# Mutating a nanobody around a target tryptophan

A tryptophan sits in a loop of our target, a nucleotidyltransferase domain-containing protein from Thermotogota, and all three binding loops (CDRs) of a 117-residue nanobody gather around it. Here we follow that nanobody through a series of mutations. All structures and binding effects come from computation, not from experiment.

The target sequence: MPVRSLDSSVMKWPSKKEIIEALKNWSDELFNDRNTLAVGYFGSYARGNYGVGSDLDVITIIKETNTPFEKRGINWGLFAIPVPVDLLIYTIDEWRKMKKEKSHFALKVEDEVVWLFKKADF

The starting nanobody: EVQLVESGGGLVQTGGSLRLSCTASGSISSFLFMGWYRQVPGTQYELVAGIWSTGSTAYEDSVKGRFTISRDNAKNTLYLQMNSLKPEDTGMYYCAGPNSSFSEPSWGQGTQVTVSS

This is the structural model for those sequences.
């Protein structure tokens, strides 16, 4: 078997531990924000079947916004996380409506999400 | 709505320095996050550097060690110190500060940075 080079940081994909710790640090900046109710991850990292090149799927639940869903995606310092991040932002009312209507996406996410924090209003 | 005005751009040679300023019409102390963005021609803004209200910072890999973001809440001003400039740093630079998480940010009008060989 080929020997892996340990000195090539450019070729090494970060461990799940490193990725989730970075996400936790990012989420800590949001914890004191009154509008942010919950942050979690889902998808391959939550299921444990991620590979090299997998995006980290992040869901954030907020209390309210006047911003349409498609325009919520401004980068809020996500490059502190060492892999590409797919960030989804829903209001609590949108999230509750999606679950009430049995959205396949919302049900799948609910089944696998690992919440880093959830506030009482969530 | 807070208005943002960028200044400090210009023409500079490779290896030179610029300091960008973003002055707000109102208090920036309530902004959870503020950032400097540059527009990729024809498409989208990319974050260059950001600063949280805690003082924590984040930088795009290509500018780490060369650029420093800071904010002065008393002057309602966000700064970007740009050192060791390269031609690939050329672009229109904008400051932005959403008032609450994931709301539409307040954008400035931009300041042009041009780095010549």
């Amino acid at each position: 078997m080929p020997v892996r080079s340990l000195d090539s940081s450019v070729m090494k994909w970060p461990s799940k531990k490193e990725i989730i710790e970075a996400l936790k640090n990012w989420s800590d900046e949001l914890f004191n924000d009154r509008n942010t109710l919950a942050v979690g991850y889902f998808g391959s990292y939550a299921r444990g079947n991620y590979g090299v090149g997998s995006d980290l799927d992040v869901i954030t639940i907020i209390k309210e916004t006047n911003t349409p869903f498609e325009k919520r995606g401004i980068n809020w310092g996500l490059f502190a996380i060492p892999v590409p991040v797919d960030l989804l932002i829903y209001t609590i009312d949108e999230w509750r409506k999606m679950k009430k209507e049995k959205s396949h996406f919302a049900l799948k996410v609910e089944d696998e999400v690992v919440w880093l924090f959830k506030k009482a209003d969530f | 709505e807070v208005q943002l005005v960028e200044s400090g751009g210009g023409l500079v040679q490779t290896g030179g320095s610029l300091r960008l300023s973003c002055t707000a019409s109102g208090s920036i102390s309530s902004f959870l996050f503020m950032g400097w963005y540059r527009q990729v021609p024809g498409t989208q803004y990319e974050l260059v550097a950001g600063i949280w209200s805690t003082g924590s910072t984040a930088y795009e890999d290509s500018v780490k060690g060369r650029f420093t973001i800071s904010r002065d809440n008393a002057k309602n001003t966000l700064y970007l110190q740009m050192n060791s400039l390269k031609p690939e740093d050329t672009g229109m630079y904008y400051c932005a500060g959403p008032n609450s998480s994931f709301s539409e940010p307040s954008w400035g009008q931009g300041t042009q940075v041009t780095v010549s060989s």

Residues are numbered sequentially along each chain, not by an antibody scheme. The tryptophan is the target's Trp76. Beside it lies a largely hydrophobic pocket that includes Trp26, Leu30 and Ile62, while the target's Glu29, Asp33 and Asn35 offer hydrogen bonds nearby.

Every mutation is in the nanobody. Each design is built from, and compared with, the parent sequence, meaning the best design up to that point.

## Leu32Tyr

Leu32, in CDR1, rests against the target's Asp33 and Trp76. Carrying Leu32Tyr, the nanobody is predicted to attach less firmly, so the parent sequence stays as it is.

The tyrosine touches the same two residues, but the nanobody's Tyr37 loses its hydrogen bond to the backbone of target Asn75. The larger ring may nudge the binder out of position without finding a new partner.

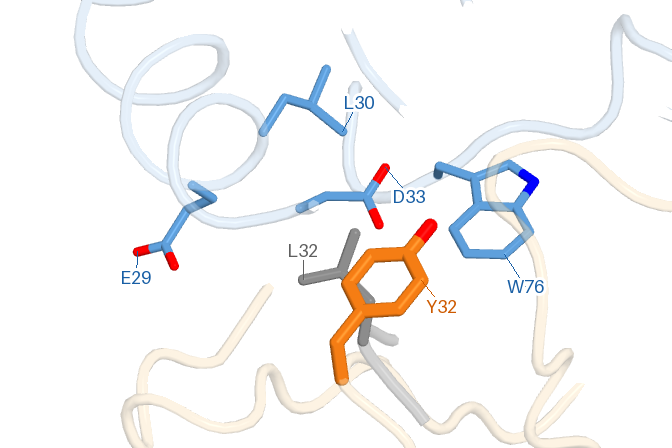
Leu32Tyr, with the old side chain in gray, the new one in orange, and target residues Glu29, Leu30, Asp33 and Trp76 in blue. Dashes in these pictures mark polar contacts in a single prediction; some don't hold up in repeat predictions, and the text doesn't count them.

## Pro98Ser

Pro98, in CDR3, lies against target Trp76. The predicted effect of Pro98Ser is stronger binding, and this design becomes the parent sequence.

Serine keeps the tryptophan contact, and the gains appear elsewhere. The binder's Ser101 and Phe102 add backbone hydrogen bonds to target Asp33 and Thr65 respectively, and its Ala58 meets target Phe79. Replacing proline's rigid ring with a small side chain probably lets the loop settle more comfortably.

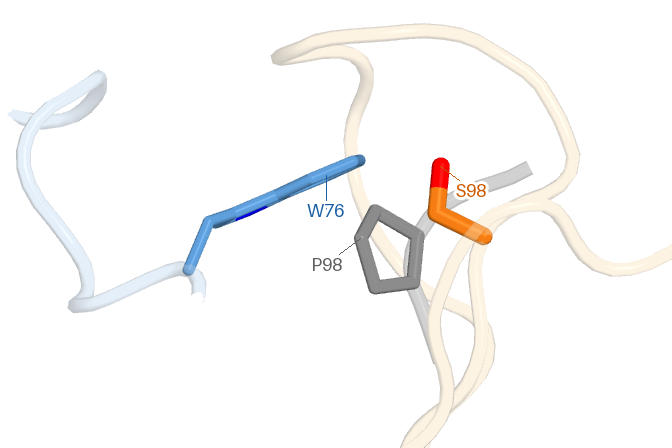
Pro98Ser beside the target's Trp76.

## Ala58Gly

In CDR2, Ala58 now leans on target Phe79. With Ala58Gly applied, modelled binding is roughly maintained, and the parent sequence keeps alanine.

Glycine only grazes Phe79, and the binder's Glu60 loses its contact with that ring too. These particular contacts seem to contribute little.

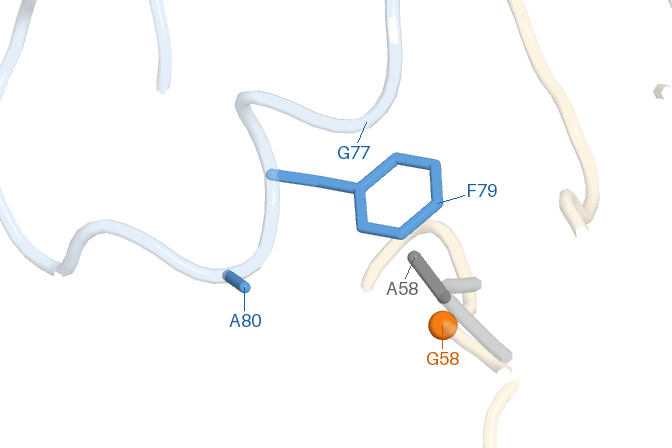
Ala58Gly with target residues Gly77, Phe79 and Ala80.

## Thr54Asn and Ser98Ile

Thr54, in CDR2, both hydrogen-bonds to target Glu29 and packs against it, while the binder's Ser98 touches target Trp76. The variant with Thr54Asn and Ser98Ile is computed to bind far less tightly than the parent sequence and is dropped.

Asparagine keeps the hydrogen bond but not the packing, and isoleucine still touches Trp76. Elsewhere some contacts form, while the binder's Leu47, Trp52 and Glu60 part from target Asn75, Leu30 and Phe79 respectively. A looser fit at 54 or extra bulk at 98 could be responsible, and this design cannot separate them.

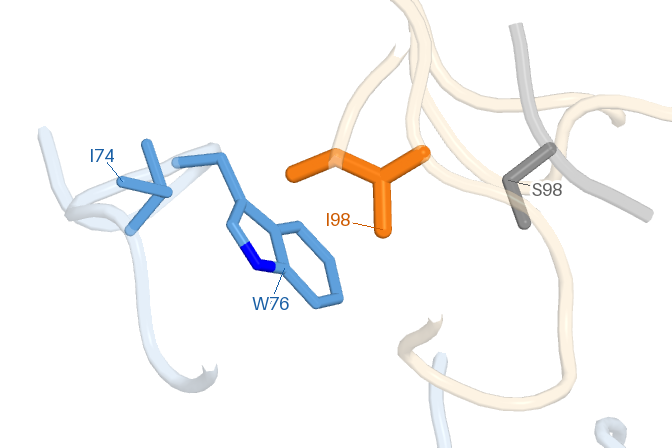
The Ser98Ile mutation near target Ile74 and Trp76.

## Thr54His

Here Thr54, the partner of target Glu29, changes alone, to histidine. The predicted outcome is a steep decline in binding, so threonine stays.

Histidine hydrogen-bonds to target Asn32 instead and gives up both interactions with Glu29. The new bond appears to be a poor substitute for a compact hydroxyl-bearing side chain against the glutamate.

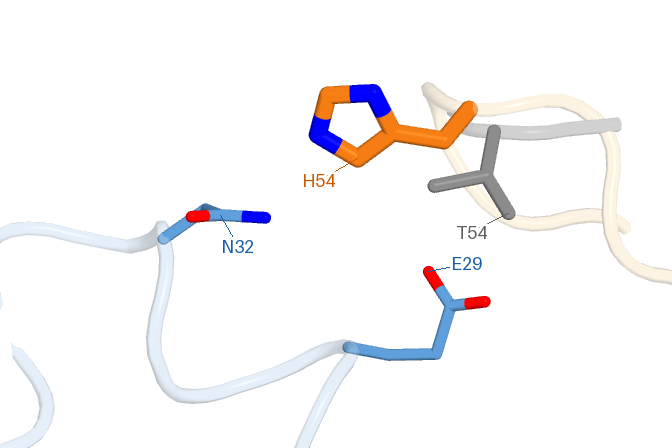
Thr54His with the target's Glu29 and Asn32.

## Thr54Ile

Thr54Ile puts another branched side chain, this time a nonpolar one, where threonine meets target Glu29. Carrying it, the nanobody is expected to attach much less firmly, and the mutation is set aside.

Isoleucine packs against Glu29 but cannot hydrogen-bond to it, and the binder's Ala58 slips off target Phe79. Covering a carboxylate without offering it a polar partner is probably costly.

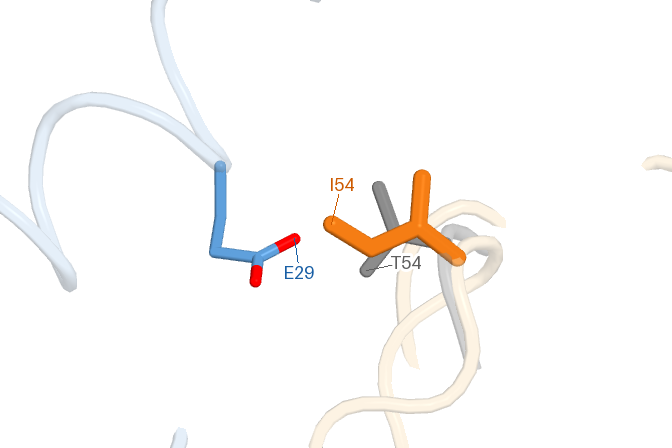
Thr54Ile next to target Glu29.

## Ser98Ile and Phe102Leu

Ser98 touches target Trp76, while its CDR3 neighbor Phe102 reaches into the pocket formed by the target's Trp26, Leu30, Thr60, Ile62, Trp76, Leu87 and Ile89. The computed effect of Ser98Ile with Phe102Leu is far weaker binding, and the parent sequence is unchanged.

The variant cannot be placed reliably on the target, so there are no contacts to interpret. Ser98Ile has now appeared in two large predicted losses, which makes it a suspect, though it has company both times.

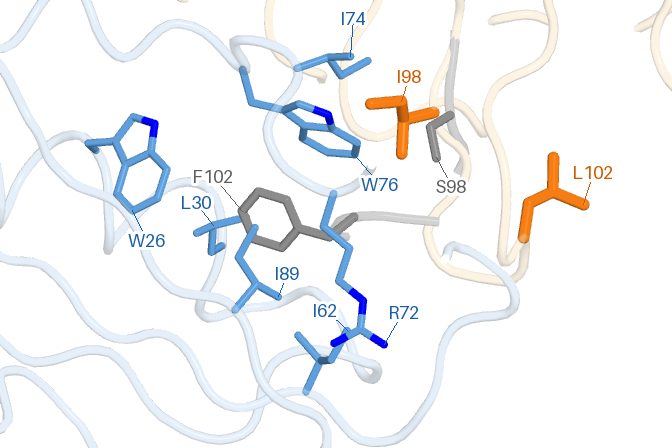
Ser98Ile and Phe102Leu laid onto the earlier design's pose, among target residues including Trp26, Leu30, Ile62 and Trp76.

## Phe33Leu

Phe33, in CDR1, covers the target's Trp76 and Gly77. With Phe33Leu applied, predicted binding is reduced, so phenylalanine remains.

Leucine reaches Trp76 but not Gly77, and the binder's Glu60 loses target Phe79. A broad, flat ring may cover this stretch of loop better than a branched side chain can.

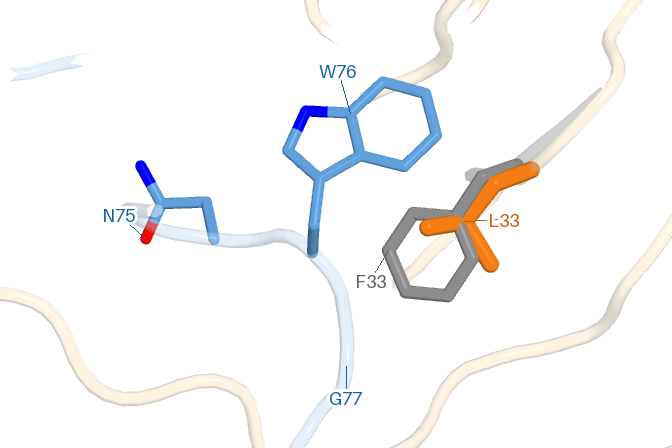
Phe33Leu with target Asn75, Trp76 and Gly77.

## Phe33Leu and Ser101Ala

This design pairs the same change over target Trp76 and Gly77 with Ser101Ala in CDR3. Ser101 hydrogen-bonds to the target's Asp33, Asn35 and Thr36 through its side chain, and to the first two through its backbone. The double variant is modelled to bind less tightly than the parent sequence and is not kept.

Leucine again misses Gly77. Alanine makes none of serine's bonds and just brushes target Leu30 and Asp33, although the binder's Ser100 picks up a bond to Asp33. Since Phe33Leu is unfavorable alone, alanine's share of the loss is unclear.

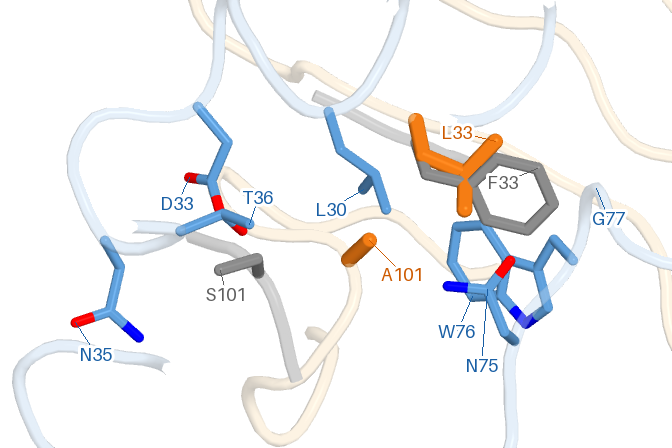
Phe33Leu and Ser101Ala, with target residues including Asp33, Asn35, Thr36 and Trp76.

## Phe33Ile and Ser101Gly

Two changes are made at the same positions: Phe33Ile over target Trp76 and Gly77, and Ser101Gly beside target Asp33, Asn35 and Thr36. The computed outcome is a decline in binding, and the parent sequence stands.

Glycine preserves the backbone bonds to Asp33 and Asn35, though the side-chain bonds are gone. Isoleucine, like leucine, falls short of Gly77, and the binder's Tyr37 loses its bond to target Asn75. That fits a preference for phenylalanine at 33 without isolating it.

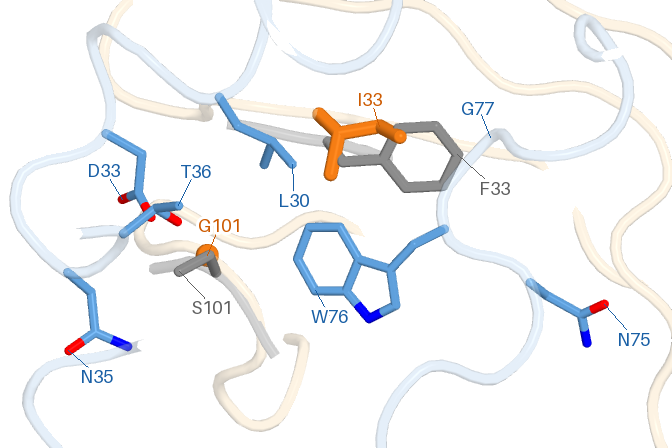
Phe33Ile and Ser101Gly, with target residues including Asp33, Asn35, Trp76 and Gly77.

## Ala58Pro and Ser101Gly

Ala58 touches target Phe79, and Ser101 bonds to target Asp33, Asn35 and Thr36. Carrying Ala58Pro and Ser101Gly, the nanobody is predicted to attach more firmly. Both mutations enter the parent sequence.

Proline lies against target Gly77 as well as Phe79, and glycine again holds the backbone bonds to Asp33 and Asn35. Proline may add useful surface and stiffness, while glycine may ease the bend of CDR3. Neither is tried alone, so the credit belongs to the pair, but the serine hydroxyl is evidently dispensable here.

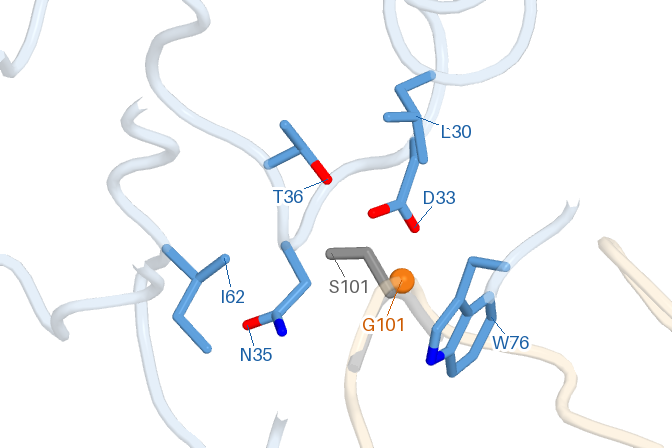
The Ser101Gly mutation among target residues including Asp33, Asn35 and Thr36.

## Phe102Leu

Phe102 still occupies the target's hydrophobic pocket, and its backbone bonds to target Thr65. The expected effect of Phe102Leu alone is stronger binding, and it joins the parent sequence.

Leucine keeps the target's Trp26, Leu30, Thr60, Ile62 and Trp76, giving up Ile89 and the backbone bond. Around it, the binder's Ser100 bonds to target Asn35, its Ser103 bonds to target Thr65, and its Pro105 meets target Trp76. A smaller hydrophobic anchor may let the whole loop seat better. This also casts more suspicion on Ser98Ile in the earlier pairing, although the parent sequence has changed since.

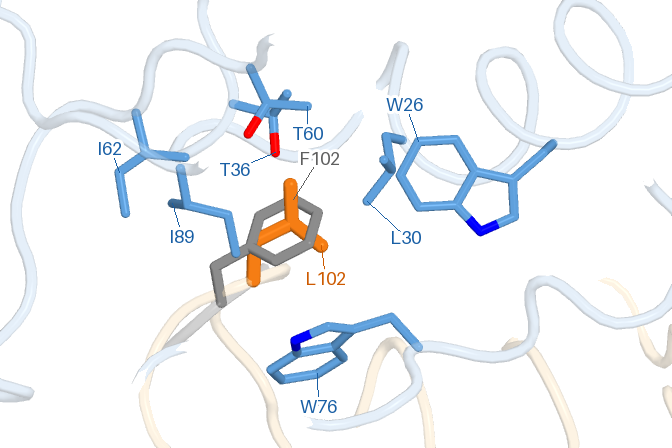
Phe102Leu among target residues including Trp26, Leu30, Ile62, Trp76 and Ile89.

## Leu102Ser

Leu102 sits among the target's Trp26, Leu30, Thr60, Ile62 and Trp76. With Leu102Ser applied, modelled binding is sharply reduced, so leucine stays.

Serine makes none of the pocket contacts, only a backbone hydrogen bond to target Thr67. The nanobody shifts, and its framework contacts with target Ile74 and Asn75 are disturbed. A small polar side chain apparently cannot anchor the loop in this pocket.

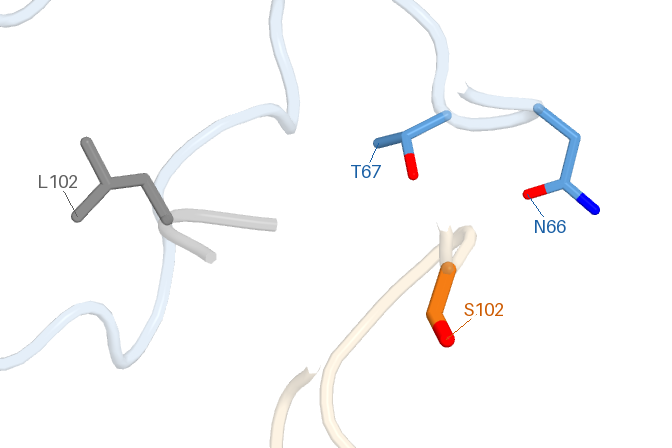
Leu102Ser near target Asn66 and Thr67, with the old binder laid onto the new pose.

## Glu104Ser

Glu104, further along CDR3, hydrogen-bonds to target Thr67. The Glu104Ser variant is predicted to bind about as tightly as the parent sequence, which keeps glutamate.

Serine forms hydrogen bonds with the target's Thr65, Asn66 and Thr67. Meanwhile the binder's Ser100, Leu102 and Pro105 lose target Asn35, Ile62 and Ile74 respectively. The gains and losses plausibly cancel, a reminder to look beyond the mutated residue.

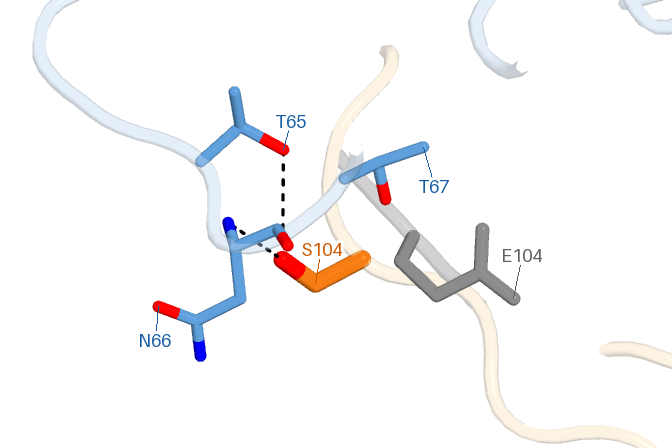
Glu104Ser with target Thr65, Asn66 and Thr67.

## Ser98Arg

Ser98, against target Trp76, is changed to a long, positively charged arginine. The computed outcome is a large decline in binding, and serine is retained.

Arginine touches Trp76 and bonds to the backbone of target Ile74 and Asn75, but the nanobody moves. Its Phe33 comes off Trp76 and its Tyr37 comes off Ile74. There is probably too little room here for a bulky side chain, even one that makes hydrogen bonds.

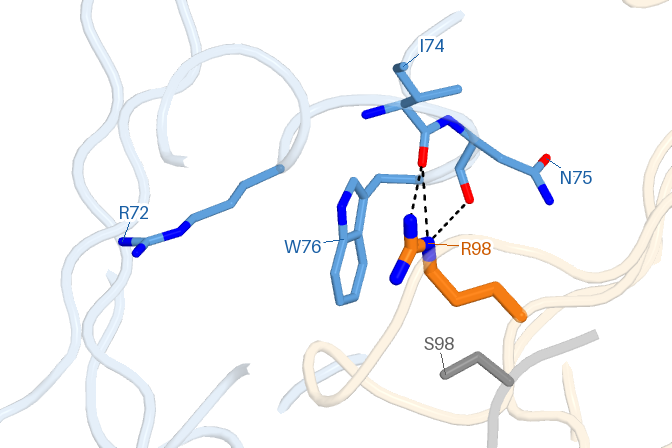
Ser98Arg with target Arg72, Ile74, Asn75 and Trp76.

## Thr54Ile in the updated parent sequence

Thr54 still packs against target Glu29 and hydrogen-bonds to it. Carrying Thr54Ile, this version of the nanobody is predicted to attach far less firmly, so threonine is kept.

As before, the packing survives and the hydrogen bond disappears. A new contact between the binder's Trp52 and target Trp26 does not compensate. The same result in two backgrounds strengthens the inference that Glu29 needs a polar partner.

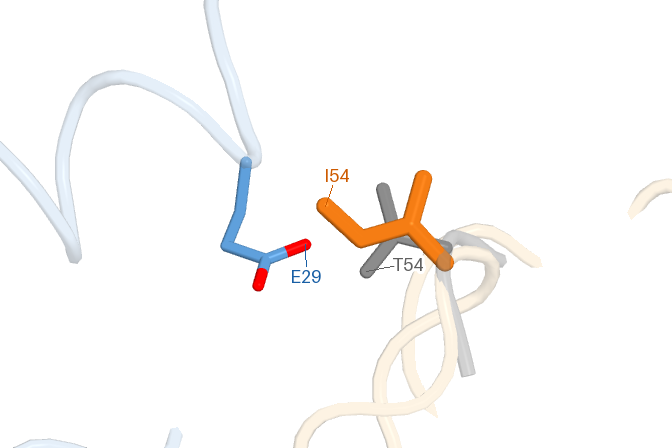
Thr54Ile beside the target's Glu29.

## The resulting nanobody

The best design overall comes from the single Phe102Leu mutation and carries Ala58Pro, Pro98Ser, Ser101Gly and Phe102Leu. It is predicted to bind far better than the starting nanobody, and its interface is modelled with confidence.

Its sequence: EVQLVESGGGLVQTGGSLRLSCTASGSISSFLFMGWYRQVPGTQYELVAGIWSTGSTPYEDSVKGRFTISRDNAKNTLYLQMNSLKPEDTGMYYCAGSNSGLSEPSWGQGTQVTVSS

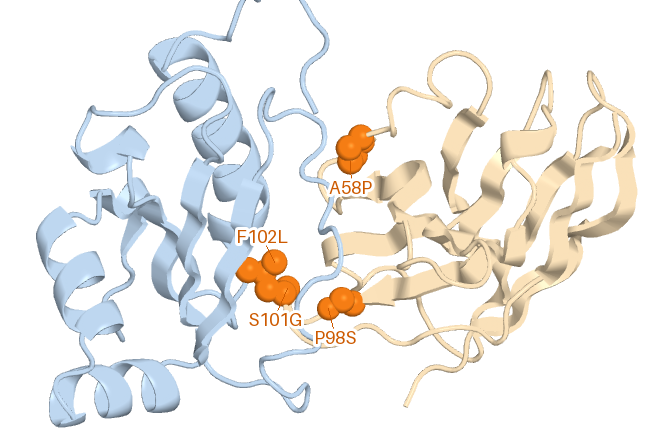
The whole final complex, with the target in pale blue, the nanobody in pale orange, and the side chains that differ from the start as orange spheres.

## What this target wants

The predictions favor a hydrophobic anchor at binder position 102, in the pocket around the target's Trp26, Leu30, Ile62 and Trp76. Leucine does better there than phenylalanine, and serine does far worse. They also favor threonine at binder position 54, which offers target Glu29 both a hydrogen bond and close packing. None of the replacements tried supplies both.

Around target Trp76 and Gly77, the preferred binder has phenylalanine at 33 and a small serine at 98. Proline at 58 and glycine at 101 are favored as a pair, with the glycine backbone bonding to target Asp33 and Asn35. Binder position 104 is more forgiving, accepting glutamate or serine.

The changes to avoid in the binder, according to these predictions, are bulk at 98, tyrosine at 32, an aliphatic side chain at 33, histidine or isoleucine at 54, and a small polar residue at 102. Several unfavorable designs also loosen the hold of framework Tyr37 and Leu47 on the target's Ile74 and Asn75, so weigh any new contact against what it displaces.